# A minibinder against the loops of a DUF2911 domain

The surface this binder covered, on a DUF2911 domain-containing protein, was made almost entirely of loops, with charged and aromatic side chains lying close together. The 70-residue minibinder met it mainly through helices 2 and 3.

Target sequence: MKITPIIVTLLVFITFSSNVQAQKFSGLDKSPHDISYYRQENNASPVIKILYGRPQLRGRGIGKEIAPYGKLWRTGANEATEIQFYKDVMIGDSLITSGTYSLFTIPDKKEWTVILNNDIDVWGAYTYDPNQDVVRLKVPAETDKESLDALSIVFDDEKGHVEMAIGWGKTRVFVPITVAEKHAETEETEIENPSENESEELQQD

Starting binder: SGDDLDEPVTAADFAFIAAAKQAVAKNPRDGGLSDEQQTRLTIIQQKLLKQDPELAKKVIAEFKALQKQQ

Here is the predicted structure of the unmutated complex.
């Protein structure tokens, strides 16, 4: 008996080269964005958040091409620095309502001007509109022994005062911020009534 | 320095603005400008804000529009 012809089914495997399309991912930016928080207690929700680019000196000094003296600066790199307040704050004599603001500065040798502005999501400082400023505060520029290569912004709390410290190179500026603990809560919605009898609360001015 | 803001806005400054608009339009994500170019543009805008606020506002709006073309 002869073996019947086996039909060899030629499976034509159409071998497609699986073209793994390399996804284009960005490398790390040379001036990465970073976040600093102020929290009133450990593990509490933040009260202040700042999002900023962190340029590096790389052996240069500030005041000329980097953070030029007398010129408006985005206080960072790439997108302008943004600060978010989760509660109302006082900066200088200005009440700043909770929300997000751009942070600009005008560096100088002895003092910096710190500017909060309503225009957010801006690149650089060349679209700055001073009509959108909500505060301008001049603060002393101090000199530290330590040189910080990367722009650094941190918060500290002492005796109920919040301080935003901006450091780069040997330069330090400190921005006092007072968190408003006022009645921004639900008490307003209950007390539409005239406070005829609670005059002690009205004595605060 | 800030006192330079009284110097006239020159024809070269306006040519720089026009070139900067083209550069930003071509590379809106990275801004299309070097740090030196951004500094120069910022200075020109500060001059305009002081000397011709209505033109400054128009130029600011043009750059904002270019940045949002993504």
């Amino acid at each position: 008996m002869k073996i019947t012809p086996i039909i060899v089914t030629l499976l034509v495997f159409i071998t497609f080269s699986s073209n793994v399309q390399a996804q284009k991912f960005s490398g790390l930016d040379k001036s990465p964005h970073d976040i600093s928080y102020y929290r009133q207690e450990n593990n509490a929700s933040p009260v202040i958040k700042i999002l900023y680019g962190r340029p590096q000196l790389r052996g240069r000094g500030i005041g000329k091409e980097i953070a030029p003296y007398g010129k408006l600066w985005r206080t960072g790199a790439n997108e302008a620095t943004e600060i978010q307040f989760y509660k109302d704050v006082m900066i200088g004599d200005s009440l700043i309502t909770s929300g997000t603001y751009s942070l600009f500065t005008i560096p100088d040798k002895k003092e910096w001007t710190v500017i909060l502005n309503n225009d957010i999501d801006v690149w650089g400082a060349y679209t700055y509109d001073p009509n959108q400023d909500v505060v301008r505060l001049k603060v002393p520029a101090e000199t530290d022994k330590e040189s910080l290569d990367a722009l650094s912004i941190v918060f500290d709390d002492e005796k109920g005062h919040v301080e935003m410290a901006i450091g780069w190179g040997k330069t330090r500026v400190f921005v006092p911020i007072t968190v408003a603990e006022k009645h921004a809560e639900t008490e307003e919605t209950e007390i539409e009534n005239p406070s005829e009898n609670e005059s002690e609360e009205l004595q605060q001015d | 320095s800030g006192d330079d803001l009284d110097e006239p806005v020159t024809a070269a400054d306006f040519a720089f603005i026009a070139a900067a608009k083209q550069a930003v339009a071509k590379n809106p994500r990275d801004g299309g400008l070097s740090d030196e170019q951004q500094t120069r543009l910022t200075i020109i805008q500060q001059k305009l804000l002081k000397q011709d606020p209505e033109l400054a506002k128009k130029v600011i709006a043009e750059f904002k529009a270019l940045q949002k073309q993504q």

All structures and outcomes here were computed, and none was measured. Each mutant was built on the incumbent, the best design up to that point, and compared with it. Residues belong to the binder unless marked as the target's.

## The loop and the two contacting helices

The G31->H mutant was predicted to lose affinity. This loop glycine had only grazed target W123, and with histidine the binder could not be placed reliably. The loop may have needed glycine's small size or backbone freedom.

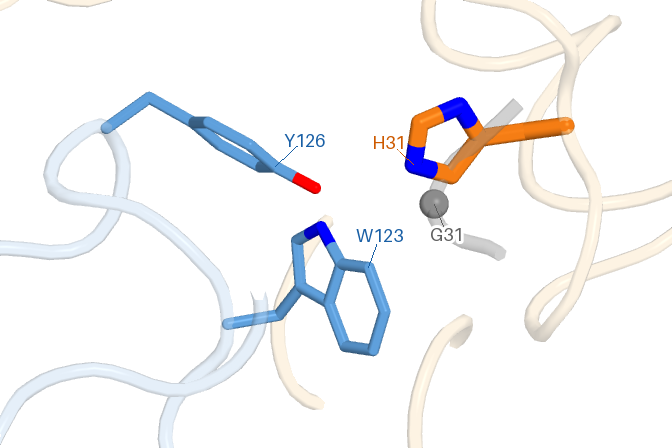
G31->H laid onto the earlier pose, with the old residue gray, the new one orange, and target W123 and Y126 blue. These views use one predicted model apiece and draw its polar contacts as dashes; the description keeps to bonds found in a majority of the models.

Next came D3->L/Q38->D/I43->E, which greatly helped predicted binding and became the incumbent. In helix 2, Q38 had hydrogen-bonded to target R74; D38 made that a salt bridge and also hydrogen-bonded to the backbone of target A125 and Y126. E43 kept isoleucine's packing against target K71 and added a salt bridge to it. Loop position 3 made no lasting contact either way. Pairing two acids with two basic residues plausibly helped, though no substitution was tested alone.

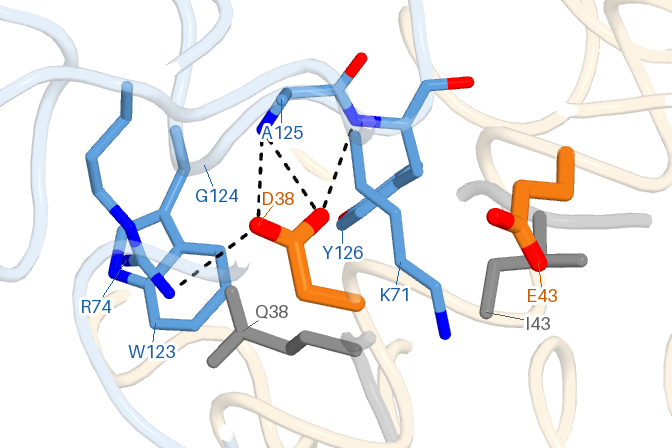
Q38->D and I43->E with target K71, R74, A125 and Y126.

Consider G2->Q/T42->G, which worsened modelled binding. Loop position 2 lost only a glancing contact with target G70. T42, in helix 2, had rested on target L72 and A125 and hydrogen-bonded to the backbone of target A125 and Y126. Glycine kept almost none of this and the binder shifted, so I suspect the missing threonine.

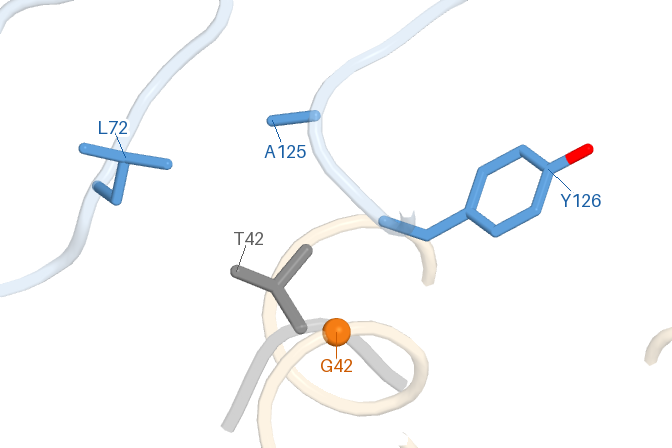
T42->G with target L72, A125 and Y126.

Relative to the incumbent, Q67->F was predicted to bind about the same. In helix 3, glutamine's hydrogen bonds to target Y126 and the backbone of target W123 gave way to packing on that tryptophan. It looked like an even trade, and Q67 stayed.

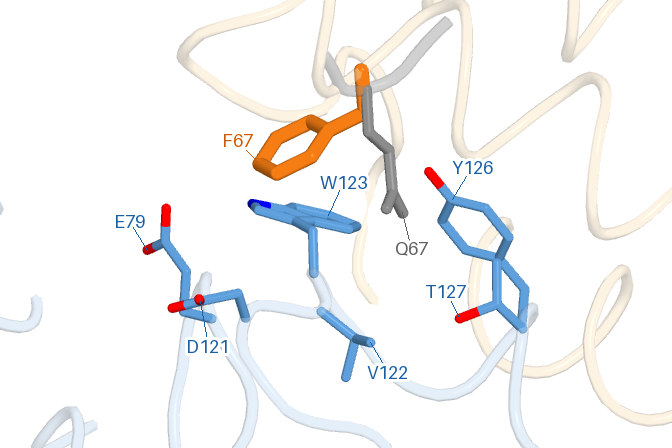
Q67->F with target W123, Y126 and their neighbours.

The E43->Q mutant was expected to roughly keep the incumbent's affinity, and was not adopted. Glutamine still lay against target K71 but lost the salt bridge. That charge pair therefore seemed dispensable, pointing indirectly to D38 in the earlier gain.

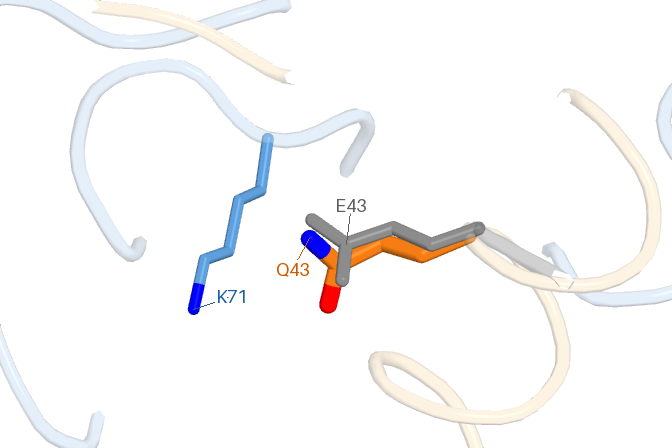
E43->Q with target K71.

## The near end of helix 2

Then came V24->Y/E36->H/D38->Y, which badly hurt predicted binding. V24, in helix 1, had only brushed target Y126, and E36 had sat beside the like-charged target E65, while D38 had engaged target R74 and nearby backbone. A bulky neutral ring would probably fit that polar site poorly, but no reliable pose emerged to confirm it.

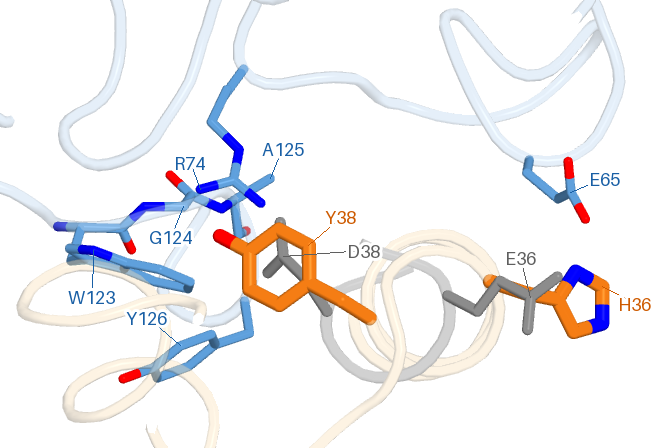
D38->Y and E36->H laid onto the earlier pose, with target E65, R74, A125 and Y126.

Take D38->I/T42->Y, which sharply worsened modelled binding. It replaced two short polar residues that had hydrogen-bonded to the backbone of target A125 and Y126, and again no dependable pose was found. Lost bonds and added bulk could both have contributed.

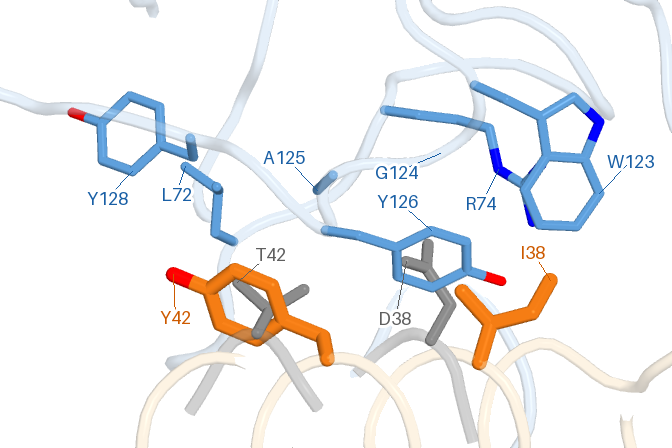
D38->I and T42->Y with target L72, R74, A125 and Y126.

Against the incumbent, E36->R was computed to bind about equally well. It removed the acid beside target E65, but arginine found no steady partner. The apparent repulsion probably cost little, and E36 remained.

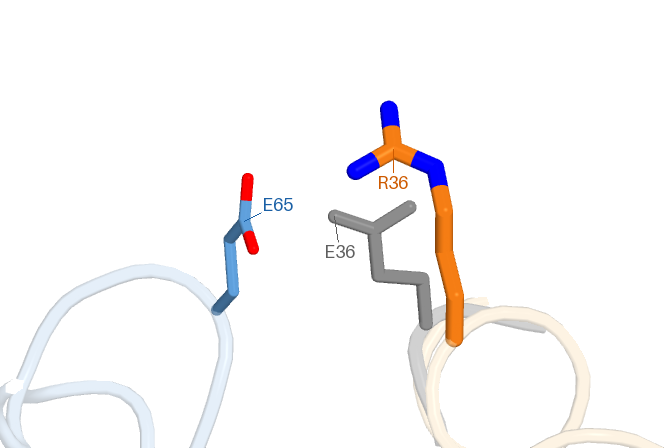
E36->R with target E65.

## Around the target's aromatic loop and its polar flank

The L33->W mutant was predicted to gain affinity and became the incumbent. Like leucine, this loop tryptophan lay against target W123 and Y126. The new contacts arose nearby: P28 met target W123, while R29 reached target N78 and formed a salt bridge with target D29. D38 lost its hydrogen bond to the backbone of target Y126. The broad ring may have seated the whole loop better.

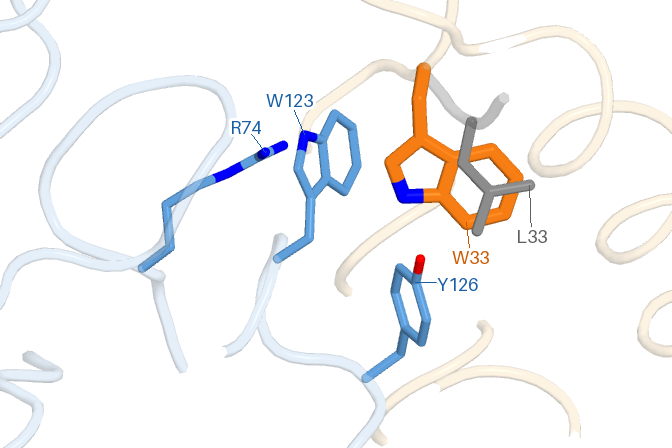
L33->W with target R74, W123 and Y126.

Now to S34->E/D35->L, which hurt predicted binding severely. Loop residue S34 had scarcely reached target R74, and glutamate made no steady contact. D35, in helix 2, had a salt bridge to target R74 and hydrogen bonds to target W73 and the backbone of target A67. Leucine retained only the packing on target I66, making that lost polar network the likelier cause.

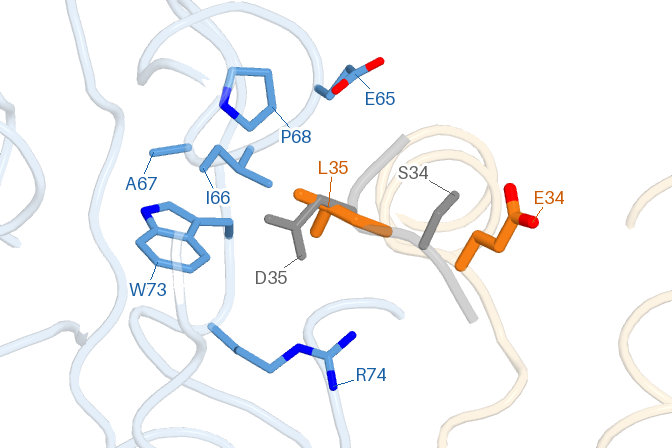
S34->E and D35->L with target I66, A67, W73 and R74.

Consider F63->V, which made modelled binding far worse. Both side chains touched target Y126 from helix 3, but R29 lost its salt bridge to target D29, and Q46 its hydrogen bond to the backbone of target Y128. The local contact did not explain so large a drop; perhaps phenylalanine also supported the binder's own packing.

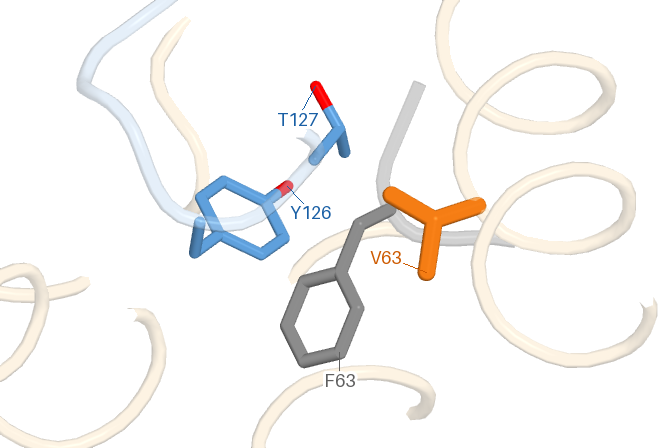
F63->V with target Y126 and T127.

Relative to the incumbent, D30->I/F63->L was predicted to bind far worse. In the loop, D30 had hydrogen-bonded to the backbone of target K30 and S31, despite the nearby negative charge of target D29; isoleucine merely brushed target W123. L63 still met target Y126, but W33 no longer did. Either substitution could have unsettled the loop.

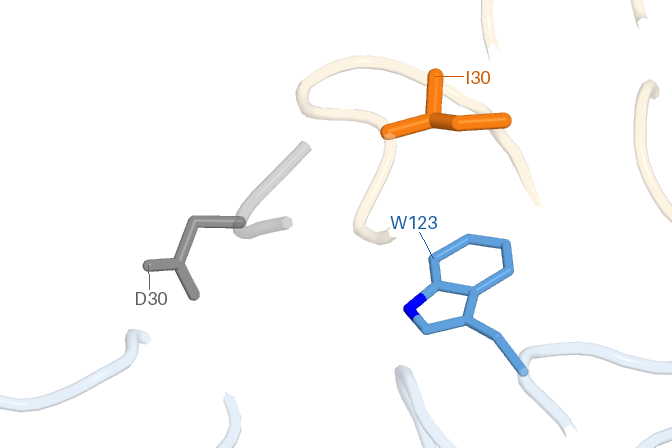
D30->I with target W123, the old binder laid onto the new pose.

The W33->V/D35->L/I60->L mutant was expected to lose a great deal of affinity. V33 reached target W123 but not target Y126, and L35 gave up aspartate's polar bonds. In helix 3, L60 kept the contact with target T127 and added target D129. The binder also shifted, so the blame could not be divided.

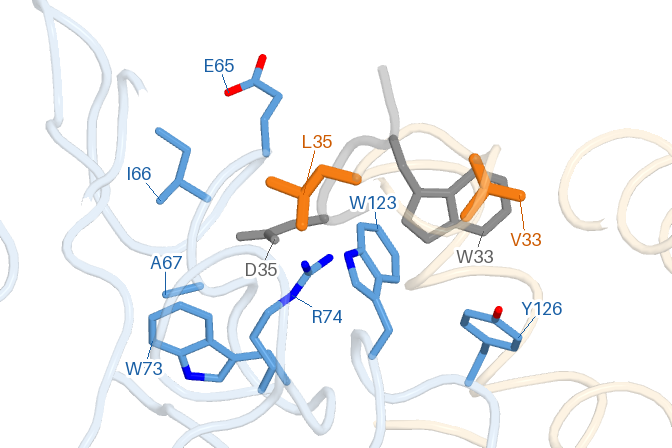
W33->V and D35->L with target W73, R74, W123 and Y126.

Turning to T39->W, predicted binding hardly changed. In helix 2, tryptophan kept threonine's contact with target K71 and added target P68. D38 regained a hydrogen bond to the target backbone while T42 lost its own. These changes may have cancelled out, and T39 was retained.

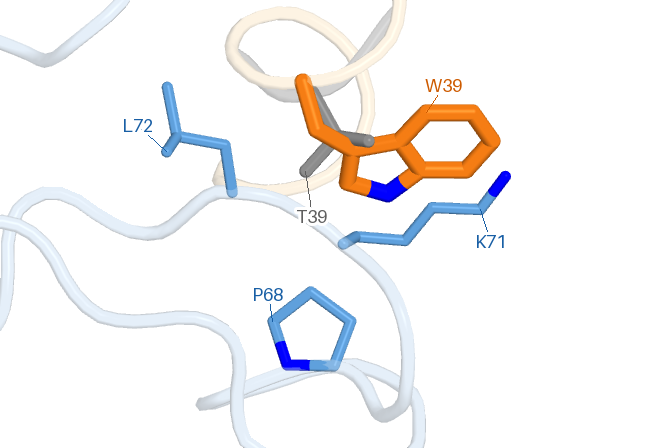
T39->W with target P68, K71 and L72.

Take W33->D, which weakened modelled binding. Aspartate left target W123 and Y126 for salt bridges with target R58 and R60, and the loop's contacts rearranged. The new charge pairs apparently could not replace the aromatic packing.

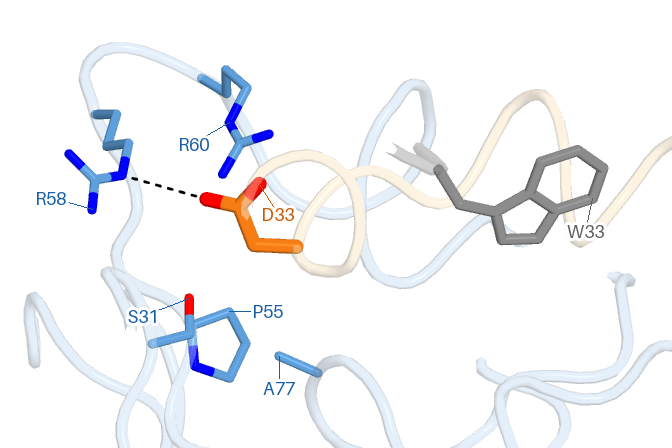
W33->D with target R58 and R60, the old binder laid onto the new pose.

## The side chains facing target W123, Y126 and T127

Compared with the incumbent, Q45->M/Q67->I was predicted to bind better, and took its place. In helix 2, Q45 had hardly reached target Y126, whereas methionine packed against it, as T42 now did too. I67 gave up glutamine's hydrogen bonds but stayed against target W123. More nonpolar cover for the two rings was a plausible benefit, though neither substitution was isolated.

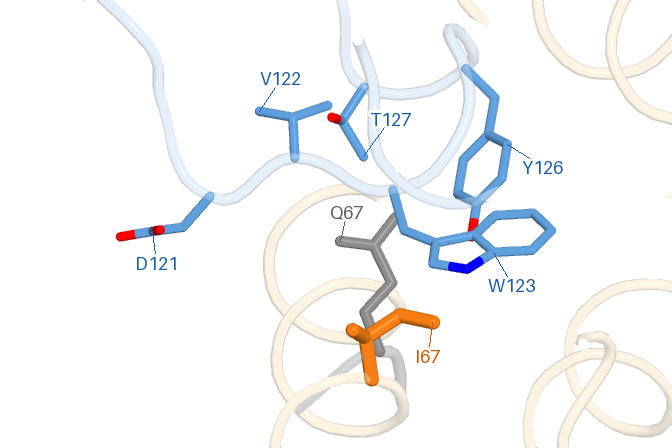
Q67->I with target W123, Y126 and their neighbours.

The D30->I/W33->L/D35->Y mutant was predicted to lose much of its affinity. Position 30 traded a faint contact with target K30 for packing on target W123, while L33 kept only target Y126. Y35 lay on target I66 without aspartate's salt bridge to target R74. The P28 and R29 contacts that had arrived with W33 disappeared, consistent with tryptophan organizing the loop.

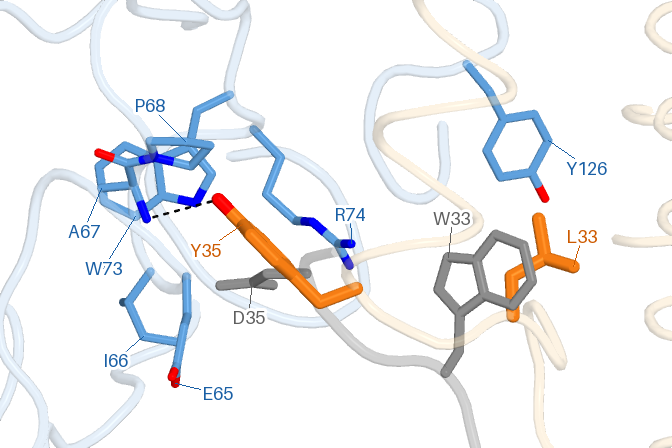
W33->L and D35->Y with target I66, R74 and Y126.

As for I60->Y, it greatly hurt predicted binding. Isoleucine had simply rested on target T127. Tyrosine also reached target Y126 and hydrogen-bonded to the backbone of target W123, but the binder shifted and W33 lost both aromatic partners. The larger side chain seemed to gain its contacts by displacing better ones.

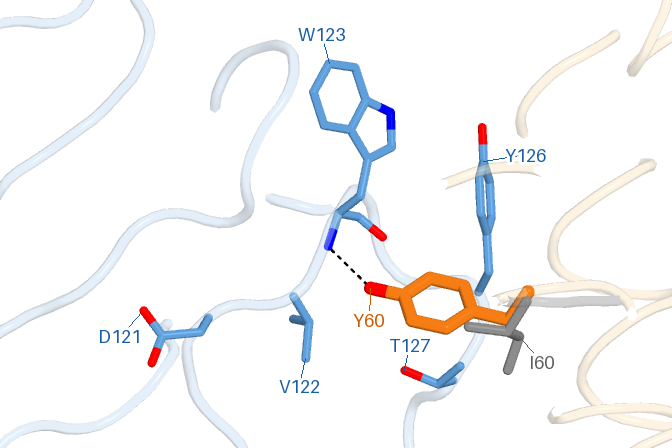
I60->Y with target W123, Y126 and T127, the old binder laid onto the new pose.

## The whole interface

The best design carried D3->L/L33->W/Q38->D/I43->E/Q45->M/Q67->I. Its interface was modelled with confidence, and it was predicted to bind far better than the starting binder.

Final binder: SGLDLDEPVTAADFAFIAAAKQAVAKNPRDGGWSDEQDTRLTEIMQKLLKQDPELAKKVIAEFKALIKQQ

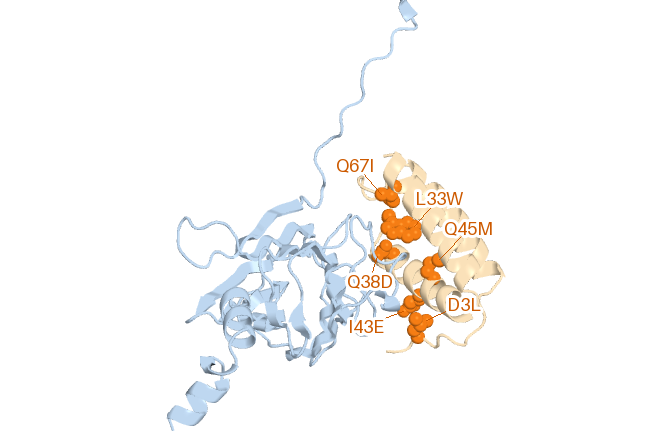
The final complex, with the target pale blue, the binder pale orange and side chains that differ from the start as orange spheres.

The predictions favored a binder that surrounded target W123 and Y126 with nonpolar side chains: tryptophan at 33, phenylalanine at 63, and methionine at 45 together with isoleucine at 67. Beside target T127, position 60 did better with isoleucine than with tyrosine.

They also favored short polar residues along helix 2: aspartate at 35 for target R74, and aspartate at 38 and threonine at 42 for the backbone around target A125 and Y126. That evidence came from combined substitutions and was less direct. Positions 36, 39 and 43 tolerated the single replacements tried.

The changes to avoid were histidine at 31, a smaller side chain at 33 or 63, a large ring at 60, and loss of the short polar residues at 35, 38 and 42. Extra salt bridges or hydrogen bonds brought no predicted benefit when they came at the expense of W33's packing against the target's two rings.